Biochemist: The target is a bacterial ATP-binding protein with this sequence: MGAEGTRRPGATVVLKASPRTVGETRVDLLHLLEDLRDAYPGALEETILTEIVANALDSGASRISIVSDPTTATFMAADDGSGMKRRELARYHDVAASTKTRGEGIGFAGVGIKLGLLVCEEVLTETRRGKTHVATRWHLASRHRAPWKWLPPPDLVGERGTAVRLKLRNALSPLVDTGFRRTTRGASTSR

The starting design is a 64-residue minibinder: MNKFDLSSQVSSNGLTIELDLKRDDKGDGKSDKDVREDMKEFVKPILEQIQEFKEELKEEEKKK

Here is the predicted structure of the unmutated complex.
């Protein structure tokens, strides 16, 4: 008997005990990202940078500015393309989602930037389009979770466009794939 | 034909690389899709400049 002693008619506190015979598929996000990384030829850094440039081209950018600061383990790229609406940026964080119809753009269906979660402490994306000016922060918090949240834009973008800022976990380790010394050309998965 | 002009500059705030993205209006048959494969050859020099900058920083710290 609870301390309150009063029950609403027809209502008991609904604290669902999870059925012990029911499970739910869990995603090993870290392992999935590692598998995706291994499915792409070349160094991880090359894949990420290629995706950044491709997304800028897809947005109609005429210019990309890239800033690398090893003393703060920071890599940033900003373009002057069309930018994204708020809803498009929110969907950007869905691992399998794409705002582009497959085959209609240059990008890797948005996979390349998501691979940044493997090597970055955080990924910040800022976008500006018309009256929309928003930013998000995203990180791989555990093997199964990559939460993201809105934050005030840090003004990396000029009048319009999109910027991505990567804070690397280790300035030495995440910048160099184990195979970075040379372009990987032995993998003939397509041609 | 390159669609990119690249320049770089070192400052106290790090290495800045500018890419001017010129779209070829000649209609040579390259779509945005075809450009993706060509981009890998231009991305390598960017990565090399970043690595070279990091090596220069290490050498300057040792000389101090």
């Amino acid at each position: 008997m609870g301390a309150e002693g009063t029950r609403r008619p027809g209502a008991t506190v609904v604290l669902k005990a999870s059925p012990r015979t029911v499970g739910e598929t869990r995603v090993d996000l870290l392992h999935l990202l590692e598998d995706l990384r291994d499915a792409y030829p070349g160094a991880l850094e090359e894949t990420i940078l290629t995706e950044i440039v491709a997304n800028a081209l897809d947005s109609g950018a005429s210019r990309i500015s890239i800033v690398s600061d090893p003393t703060t383990a920071t890599f940033m790229a900003a373009d002057d393309g069309s930018g994204m609406k708020r809803r498009e940026l929110a969907r950007y964080h869905d691992v399998a989602a794409s705002t582009k119809t497959r085959g209609e753009g240059i990008g890797f269906a948005g996979v390349g930037i998501k691979l940044g979660l493997l090597v970055c402490e955080e990924v910040l994306t800022e976008t500006r389009r018309g009256k929309t000016h928003v930013a998000t922060r995203w990180h791989l918090a555990s093997r199964h979770r990559a939460p993201w949240k809105w934050l005030p834009p840090p003004d990396l973008v000029g009048e319009r466009g999109t910027a991505v800022r990567l804070k690397l976990r280790n300035a030495l380790s995440p910048l160099v794939d184990t195979g970075f010394r040379r372009t990987t050309r032995g993998a003939s998965t397509s041609r | 034909m390159n669609k990119f002009d690249l320049s770089s500059q070192v400052s106290s705030n790090g290495l800045t690389i500018e890419l001017d993205l010129k779209r070829d209006d000649k209609g040579d048959g390259k779509s945005d899709k075809d450009v993706r494969e060509d981009m890998k050859e231009f991305v390598k020099p960017i990565l090399e400049q970043i690595q070279e900058f990091k090596e220069e920083l290490k050498e300057e710290e040792k000389k101090k």

Where does it sit?

Structural biologist: Its second strand pairs with the target strand from S62 to S68. Its helix lies along the target helix from E46 to L57, reaching the target's G105–G107 loop at one end and P70 at the other. All structures and outcomes here are computed, not measured by experiment.

Biochemist: Take the binder replacements E18L, L19F, D20L and K33S. E18 bonds to target R63 and S65, and L19 pairs with and packs against target I64. D20 grazes the target strand, and K33 has no stable partner. What is the predicted effect on binding?

Structural biologist: Decline. The mutant has no reliable docked position. Losing the E18 salt bridge or crowding position 19 could contribute, but four simultaneous replacements leave the cause open.

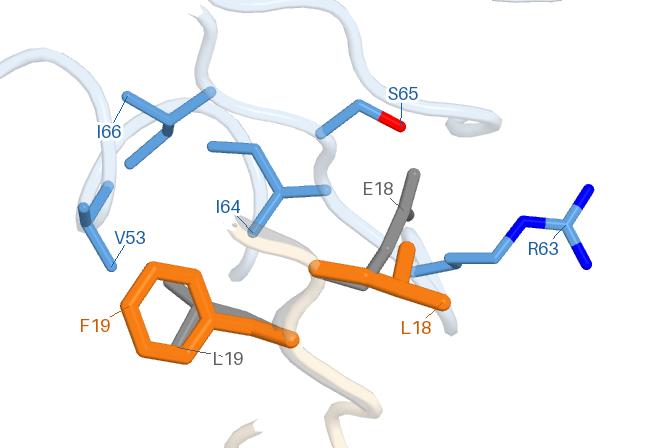
Binder L19F and E18L near target R63, I64 and S65, with old side chains gray, new ones orange and target residues blue. In every panel, a dashed line is a polar contact in that particular model; the text follows the consensus of the predictions, so the two can differ.

Biochemist: Rank G14N with L19M against the current lead, still the starting design. G14 only brushes target S68, while L19 rests on target I64.

Structural biologist: They look equivalent in the prediction. The binder shifts, N14 meets target V67 and D69, and M19 keeps the backbone hydrogen bond and packing with target I64. Flexible methionine seems an adequate substitute for leucine.

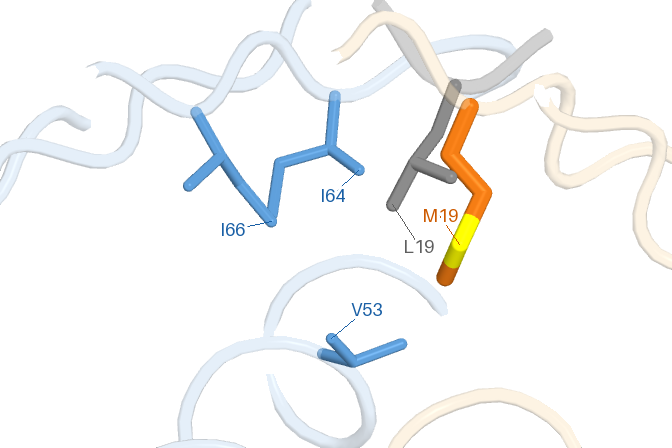
Binder L19M beside target V53, I64 and I66.

Biochemist: What are L19V and K44R expected to do to affinity? L19 has those same contacts, and K44 just reaches target E46.

Structural biologist: Predicted affinity holds steady. V19 keeps the backbone bond but no longer packs on target I64, while R44 forms a salt bridge with target E46. Loss and gain may cancel.

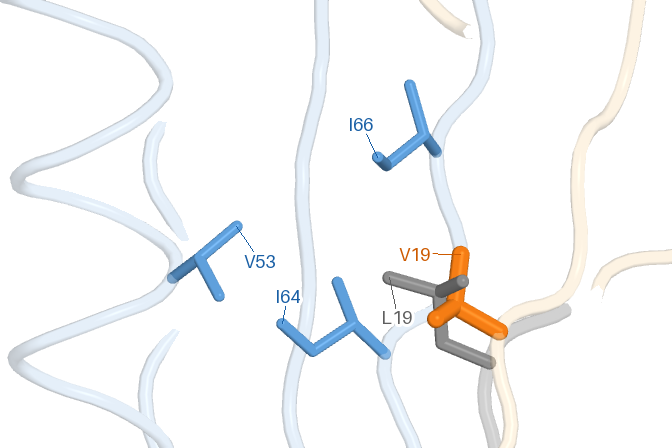
Binder L19V beside target V53, I64 and I66.

Biochemist: Would ordering L19D with R36T give me a better binder? L19 holds target I64, while R36 hydrogen-bonds to the backbone of target G105, I106 and G107 and packs against that loop.

Structural biologist: No, a worse one is predicted, with no convincing bound arrangement. Aspartate would put a charge among hydrophobic side chains, and threonine is probably too short for the loop. Either could be responsible.

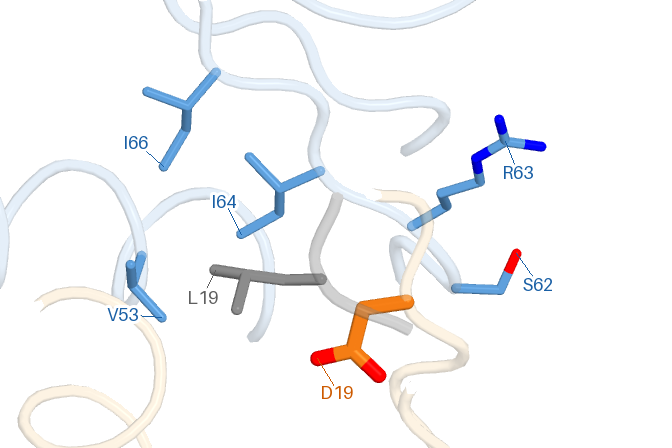
Binder L19D, laid onto the earlier design's pose, near target V53, I64 and I66.

Biochemist: Would I regret ordering L19F, D20Q, M39W and E41N? L19 sits on target I64, and M39 on target V53, A54 and L57. D20 makes glancing contact, and E41 nothing lasting.

Structural biologist: Probably; predicted binding gets worse, and the binder finds no dependable placement. Two large rings may overfill the hydrophobic seam. Both mutants containing L19F behave this way, though neither isolates it.

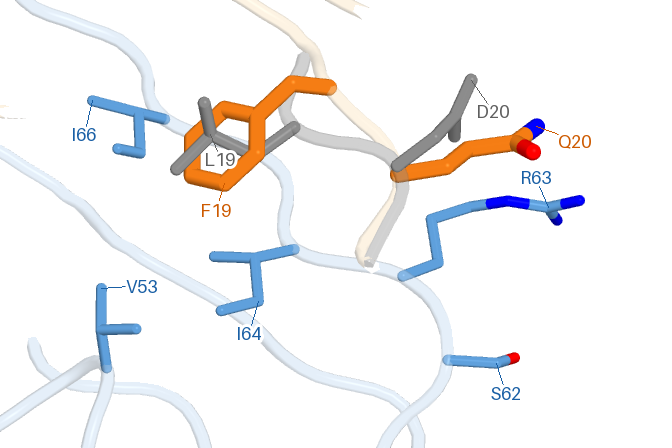
Binder L19F and D20Q near target V53, R63, I64 and I66.

Biochemist: Give me a verdict on the predicted effect of D32N with R36Y. D32 leans on target I106, and R36 grips the backbone of the same loop.

Structural biologist: None. The binder moves, and N32 touches target G105 and I106. Y36 gives up the backbone bonds but packs on target T50, E51, A54 and I106 and hydrogen-bonds to E51, which plausibly compensates.

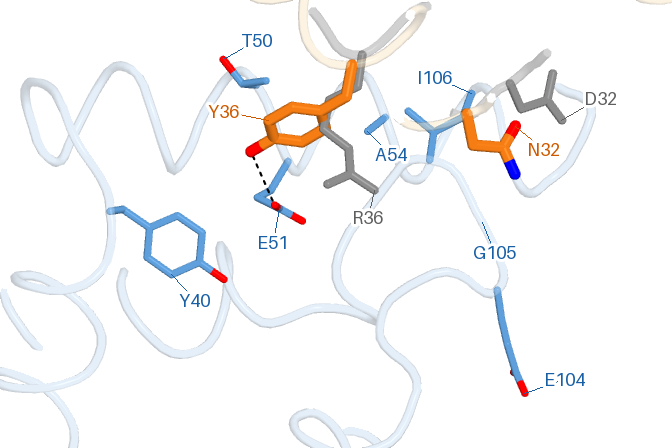
Binder R36Y and D32N near target T50, E51, A54, G105 and I106.

Biochemist: Which is predicted to bind more strongly, the current lead or M39I with K58I? M39 covers target V53, A54 and L57, and K58 has no regular contact.

Structural biologist: The mutant appears stronger in the prediction and becomes the current lead. I39 keeps those partners and adds target T50, while binder L19 takes over from binder I46 in touching target I66. A compact, branched side chain may fit this helix face better. I58 makes no steady contact, though it could act indirectly.

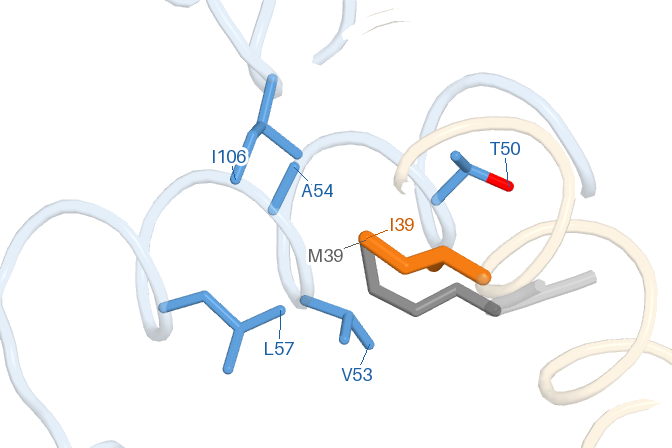
Binder M39I against target T50, V53, A54 and L57.

Biochemist: How do R23K and K40R affect modelled affinity? R23 skims target L57, D58 and I106, and K40 packs on target T50.

Structural biologist: No meaningful change is predicted. K23 has no settled partner, and R40 packs on target E46 instead. Both replacements preserve charge, and apparently little depends on the original contacts.

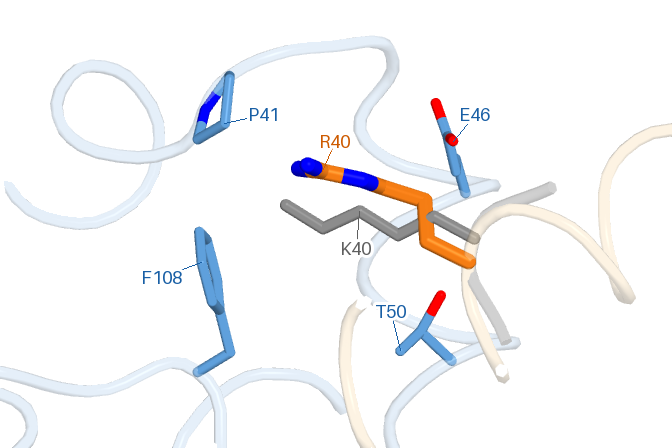
Binder K40R near target E46 and T50.

Biochemist: Would E18F with E52Q buy me a better binder? E18 has its salt bridge to target R63 and hydrogen bond to target S65, while E52 hardly meets target R182.

Structural biologist: No, an equivalent one, by prediction. F18 lies against target R63 and S65, and Q52 makes no stable contact. Ring packing seems able to replace the polar bonds, so that salt bridge looks dispensable.

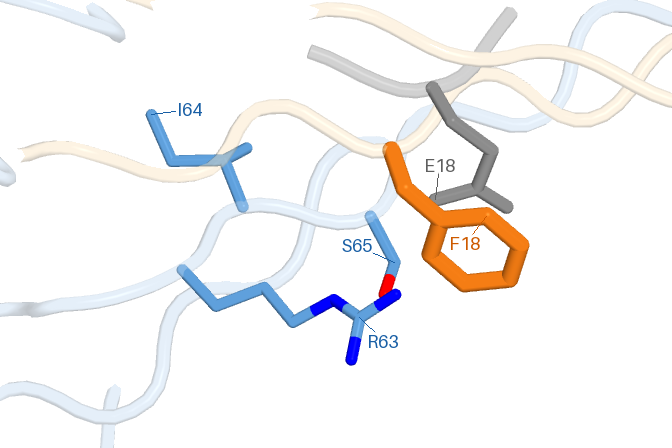
Binder E18F beside target R63, I64 and S65.

Biochemist: Is G14S with L57V an order I'd regret? G14 brushes target S68, and the binder's L57 rests on target P70.

Structural biologist: No, predicted binding improves, and this becomes the current lead. S14 packs on target D69, and V57 stays on target P70. Binder L47 gains target E45, while binder I50 loses target S68. Serine may steady the start of the strand, but asparagine also made contacts there in a mutant with no gain, so the explanation is uncertain.

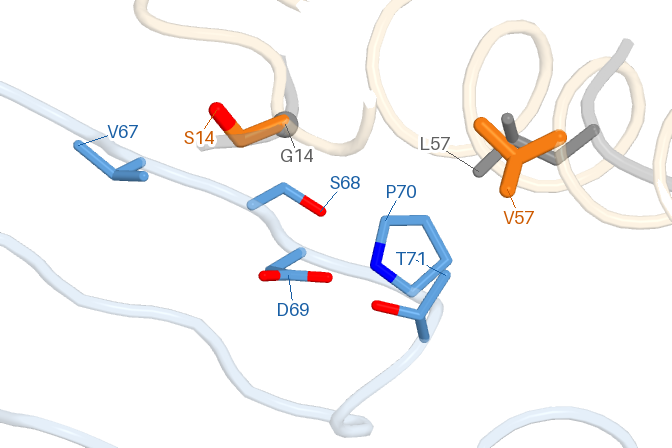
Binder L57V and G14S near target S68, D69 and P70.

Biochemist: A verdict on the computed effect of I17W with Q51V? I17 pairs with target I66 through the backbone, and Q51 grazes target L175 and V176.

Structural biologist: Decline. Yet W17 keeps the pairing and adds packing on target I66, and V51 reaches target F180 and R181. The contacts don't explain the result, and more of them need not mean a better fit.

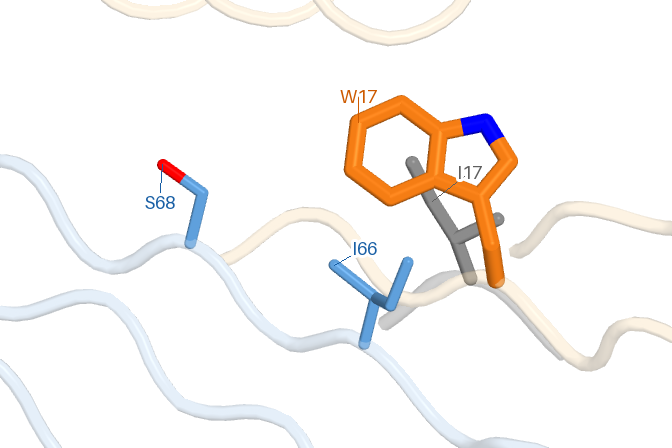
Binder I17W beside target I66 and S68.

Biochemist: Rank L19I with F53H against the current lead. L19 now packs on target I64 and I66, keeping its backbone bond, and F53 lies on target P70.

Structural biologist: The mutant is predicted to bind more strongly, so both replacements carry forward. The binder shifts, with I19 still holding target I64 and H53 still on target P70. Packing on target I66, V67 and D69 falls away, so the gain isn't evident from contacts. Isoleucine's preference for strands might help, although valine shares it and brought no net gain alongside K44R.

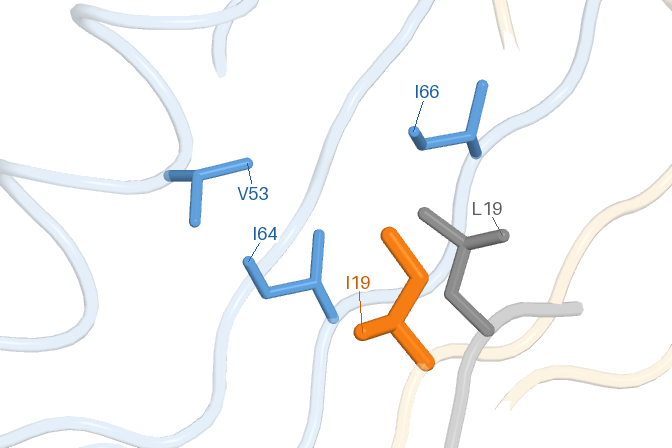
Binder L19I beside target V53, I64 and I66.

Biochemist: What do T16F, L21F, R23Y and K54E do to computed affinity? T16 has slight contact with target S65 to V67. L21 packs on target L57, A61, S62 and I64, pairing with S62. R23 bonds to target G60's backbone, and K54 touches target P70.

Structural biologist: They raise predicted affinity, giving a new current lead. F21 keeps leucine's contacts and adds target V53 and A56. F16 packs on target V67, Y23 on target L57, and E54 on target P70 and V176, though binder F4 leaves target L57. Fuller aromatic coverage of the hydrophobic surface is a likely reason, but the credit belongs to the group.

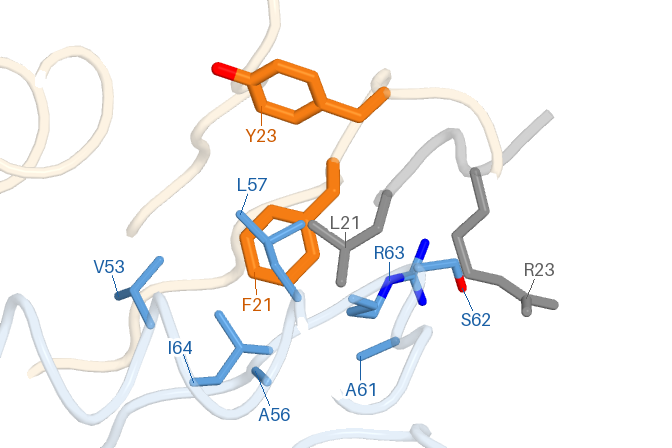
Binder L21F and R23Y near target V53, A56, L57, A61 and I64.

Biochemist: Would ordering I50M, Q51E, E54L and E56R get me a better binder? I50 packs on target F75, and E54 on target P70 and V176. Q51 and E56 have no consistent partners.

Structural biologist: No, the prediction is a worse binder. M50 keeps target F75, L54 exchanges target V176 for S173 and P174, and E51 and R56 stay unengaged. Binder F21 also loses target A56 and A61, suggesting that changes along the helix can disturb distant packing.

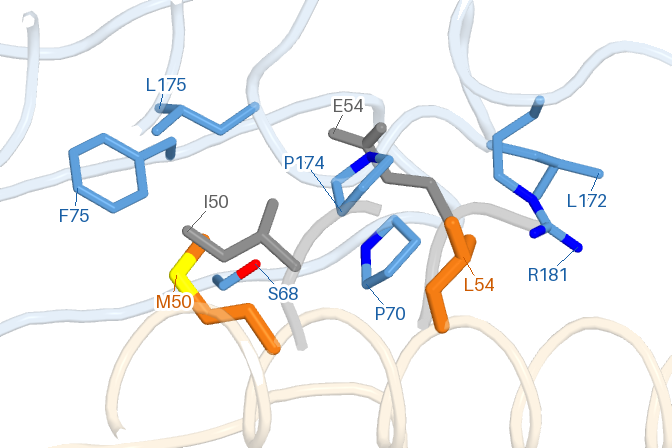
Binder E54L and I50M near target P70, F75 and P174.

Biochemist: Would I regret D20E with R36K? In the current lead, D20 forms a salt bridge with target R63. R36 forms one with target E51, and both packs on target I106 and bonds to its backbone.

Structural biologist: Probably; binding is expected to weaken. E20 only grazes target S62 and R63. K36 keeps the salt bridge and touches target T50, but loses target I106. Arginine and tyrosine both reached E51 and I106 together, so charge alone may be insufficient, though D20E could also contribute.

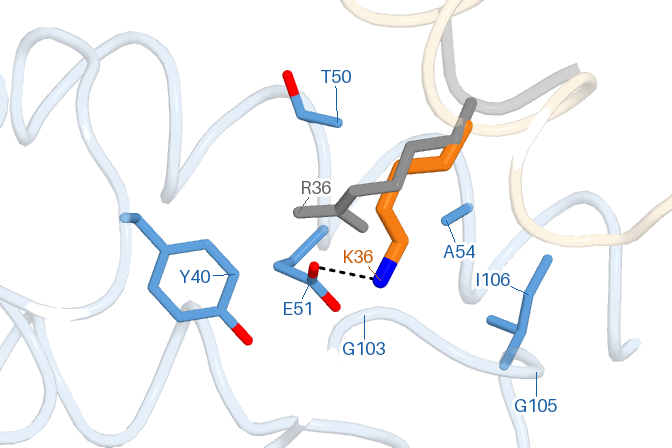
Binder R36K near target T50, E51 and I106.

Biochemist: What is predicted for D25E with E55K? D25 has no steady partner, and E55 just skirts target R181 and R182.

Structural biologist: Unchanged. Neither new side chain holds a contact. These positions seem too peripheral for even a charge reversal to matter.

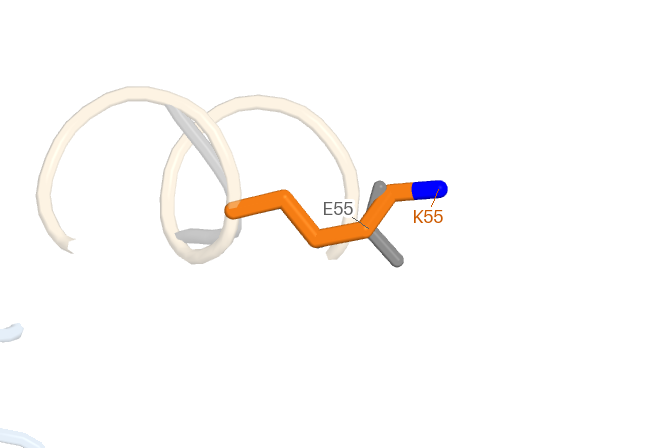
Binder E55K, with the old binder laid onto the new pose and no target residue close enough to draw.

Biochemist: Rank just I50M and E54L against the current lead, where I50 meets target F75 and E54 meets target P70 and V176.

Structural biologist: The current lead is predicted to bind more strongly. M50 retains target F75, and L54 retains target P70 but loses V176. This pair suffices for a decline without Q51E or E56R. Methionine may fit less snugly, or leucine may suit this edge less than glutamate; the two remain unseparated.

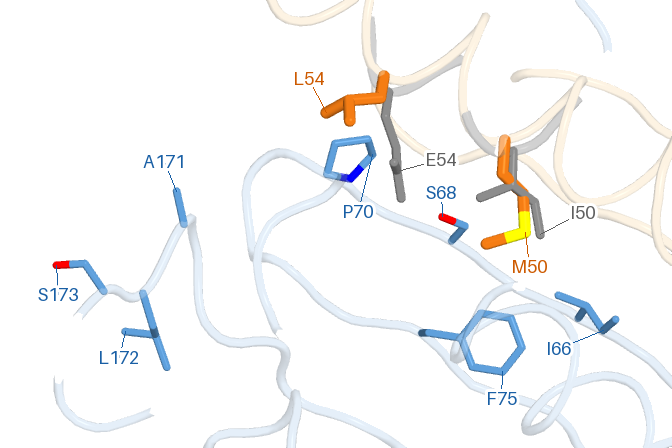
Binder E54L and I50M near target S68, P70 and F75.

Biochemist: What is D20E with E56R expected to do to affinity? D20 bridges to target R63, and E56 has no lasting contact.

Structural biologist: Nothing meaningful is predicted. E20 keeps the salt bridge this time, and R56 remains unengaged. Either acid seems acceptable at position 20, which points toward R36K as the likelier cause of the earlier decline with D20E.

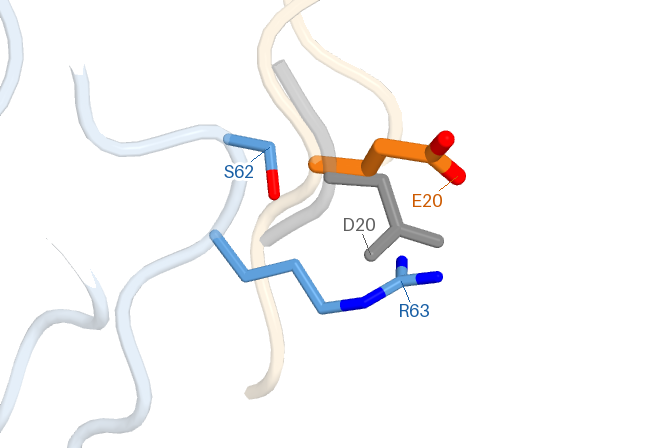
Binder D20E beside target S62 and R63.

Biochemist: Which design comes out best overall?

Structural biologist: The current lead, carrying G14S, T16F, L19I, L21F, R23Y, M39I, F53H, K54E, L57V and K58I. It is predicted to bind far better than the start, with a confidently modelled interface. Its sequence is: MNKFDLSSQVSSNSLFIEIDFKYDDKGDGKSDKDVREDIKEFVKPILEQIQEHEEEVIEEEKKK

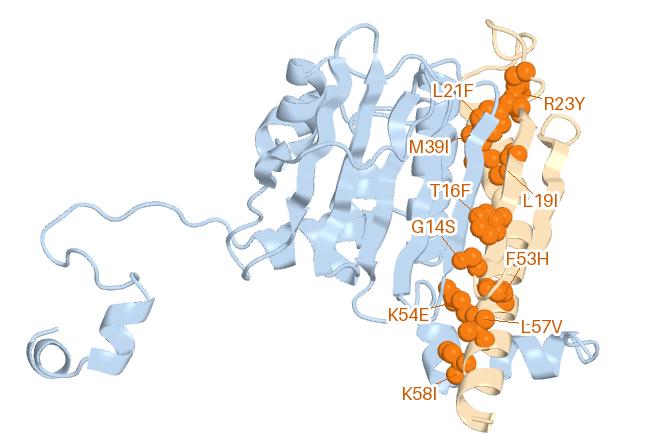
The whole final complex, with the target pale blue, the binder pale orange and side chains that differ from the start as orange spheres.

Biochemist: So what does this target want from a binder?

Structural biologist: The predictions favor a strand whose positions 15, 17, 19 and 21 pair with the backbone of target S68, I66, I64 and S62. They favor a medium aliphatic side chain at 19, and aromatics at 16, 21 and 23 as a group, covering target V67 and the patch around V53 and L57. Position 18 accepts glutamate or phenylalanine, and 20 either acid beside target R63.

On the binder's helix, they favor isoleucine at 39, hydrophobic residues at 43, 46 and 47, and a side chain at 36 that reaches both target E51 and I106. Isoleucine at 50 meets target F75, while histidine, glutamate and valine at 53, 54 and 57 gather around target P70.

They argue against I50M with E54L, and probably against lysine at 36. Phenylalanine or aspartate at 19, threonine at 36 and tryptophan at 17 or 39 also look best avoided, though each appears only alongside other replacements.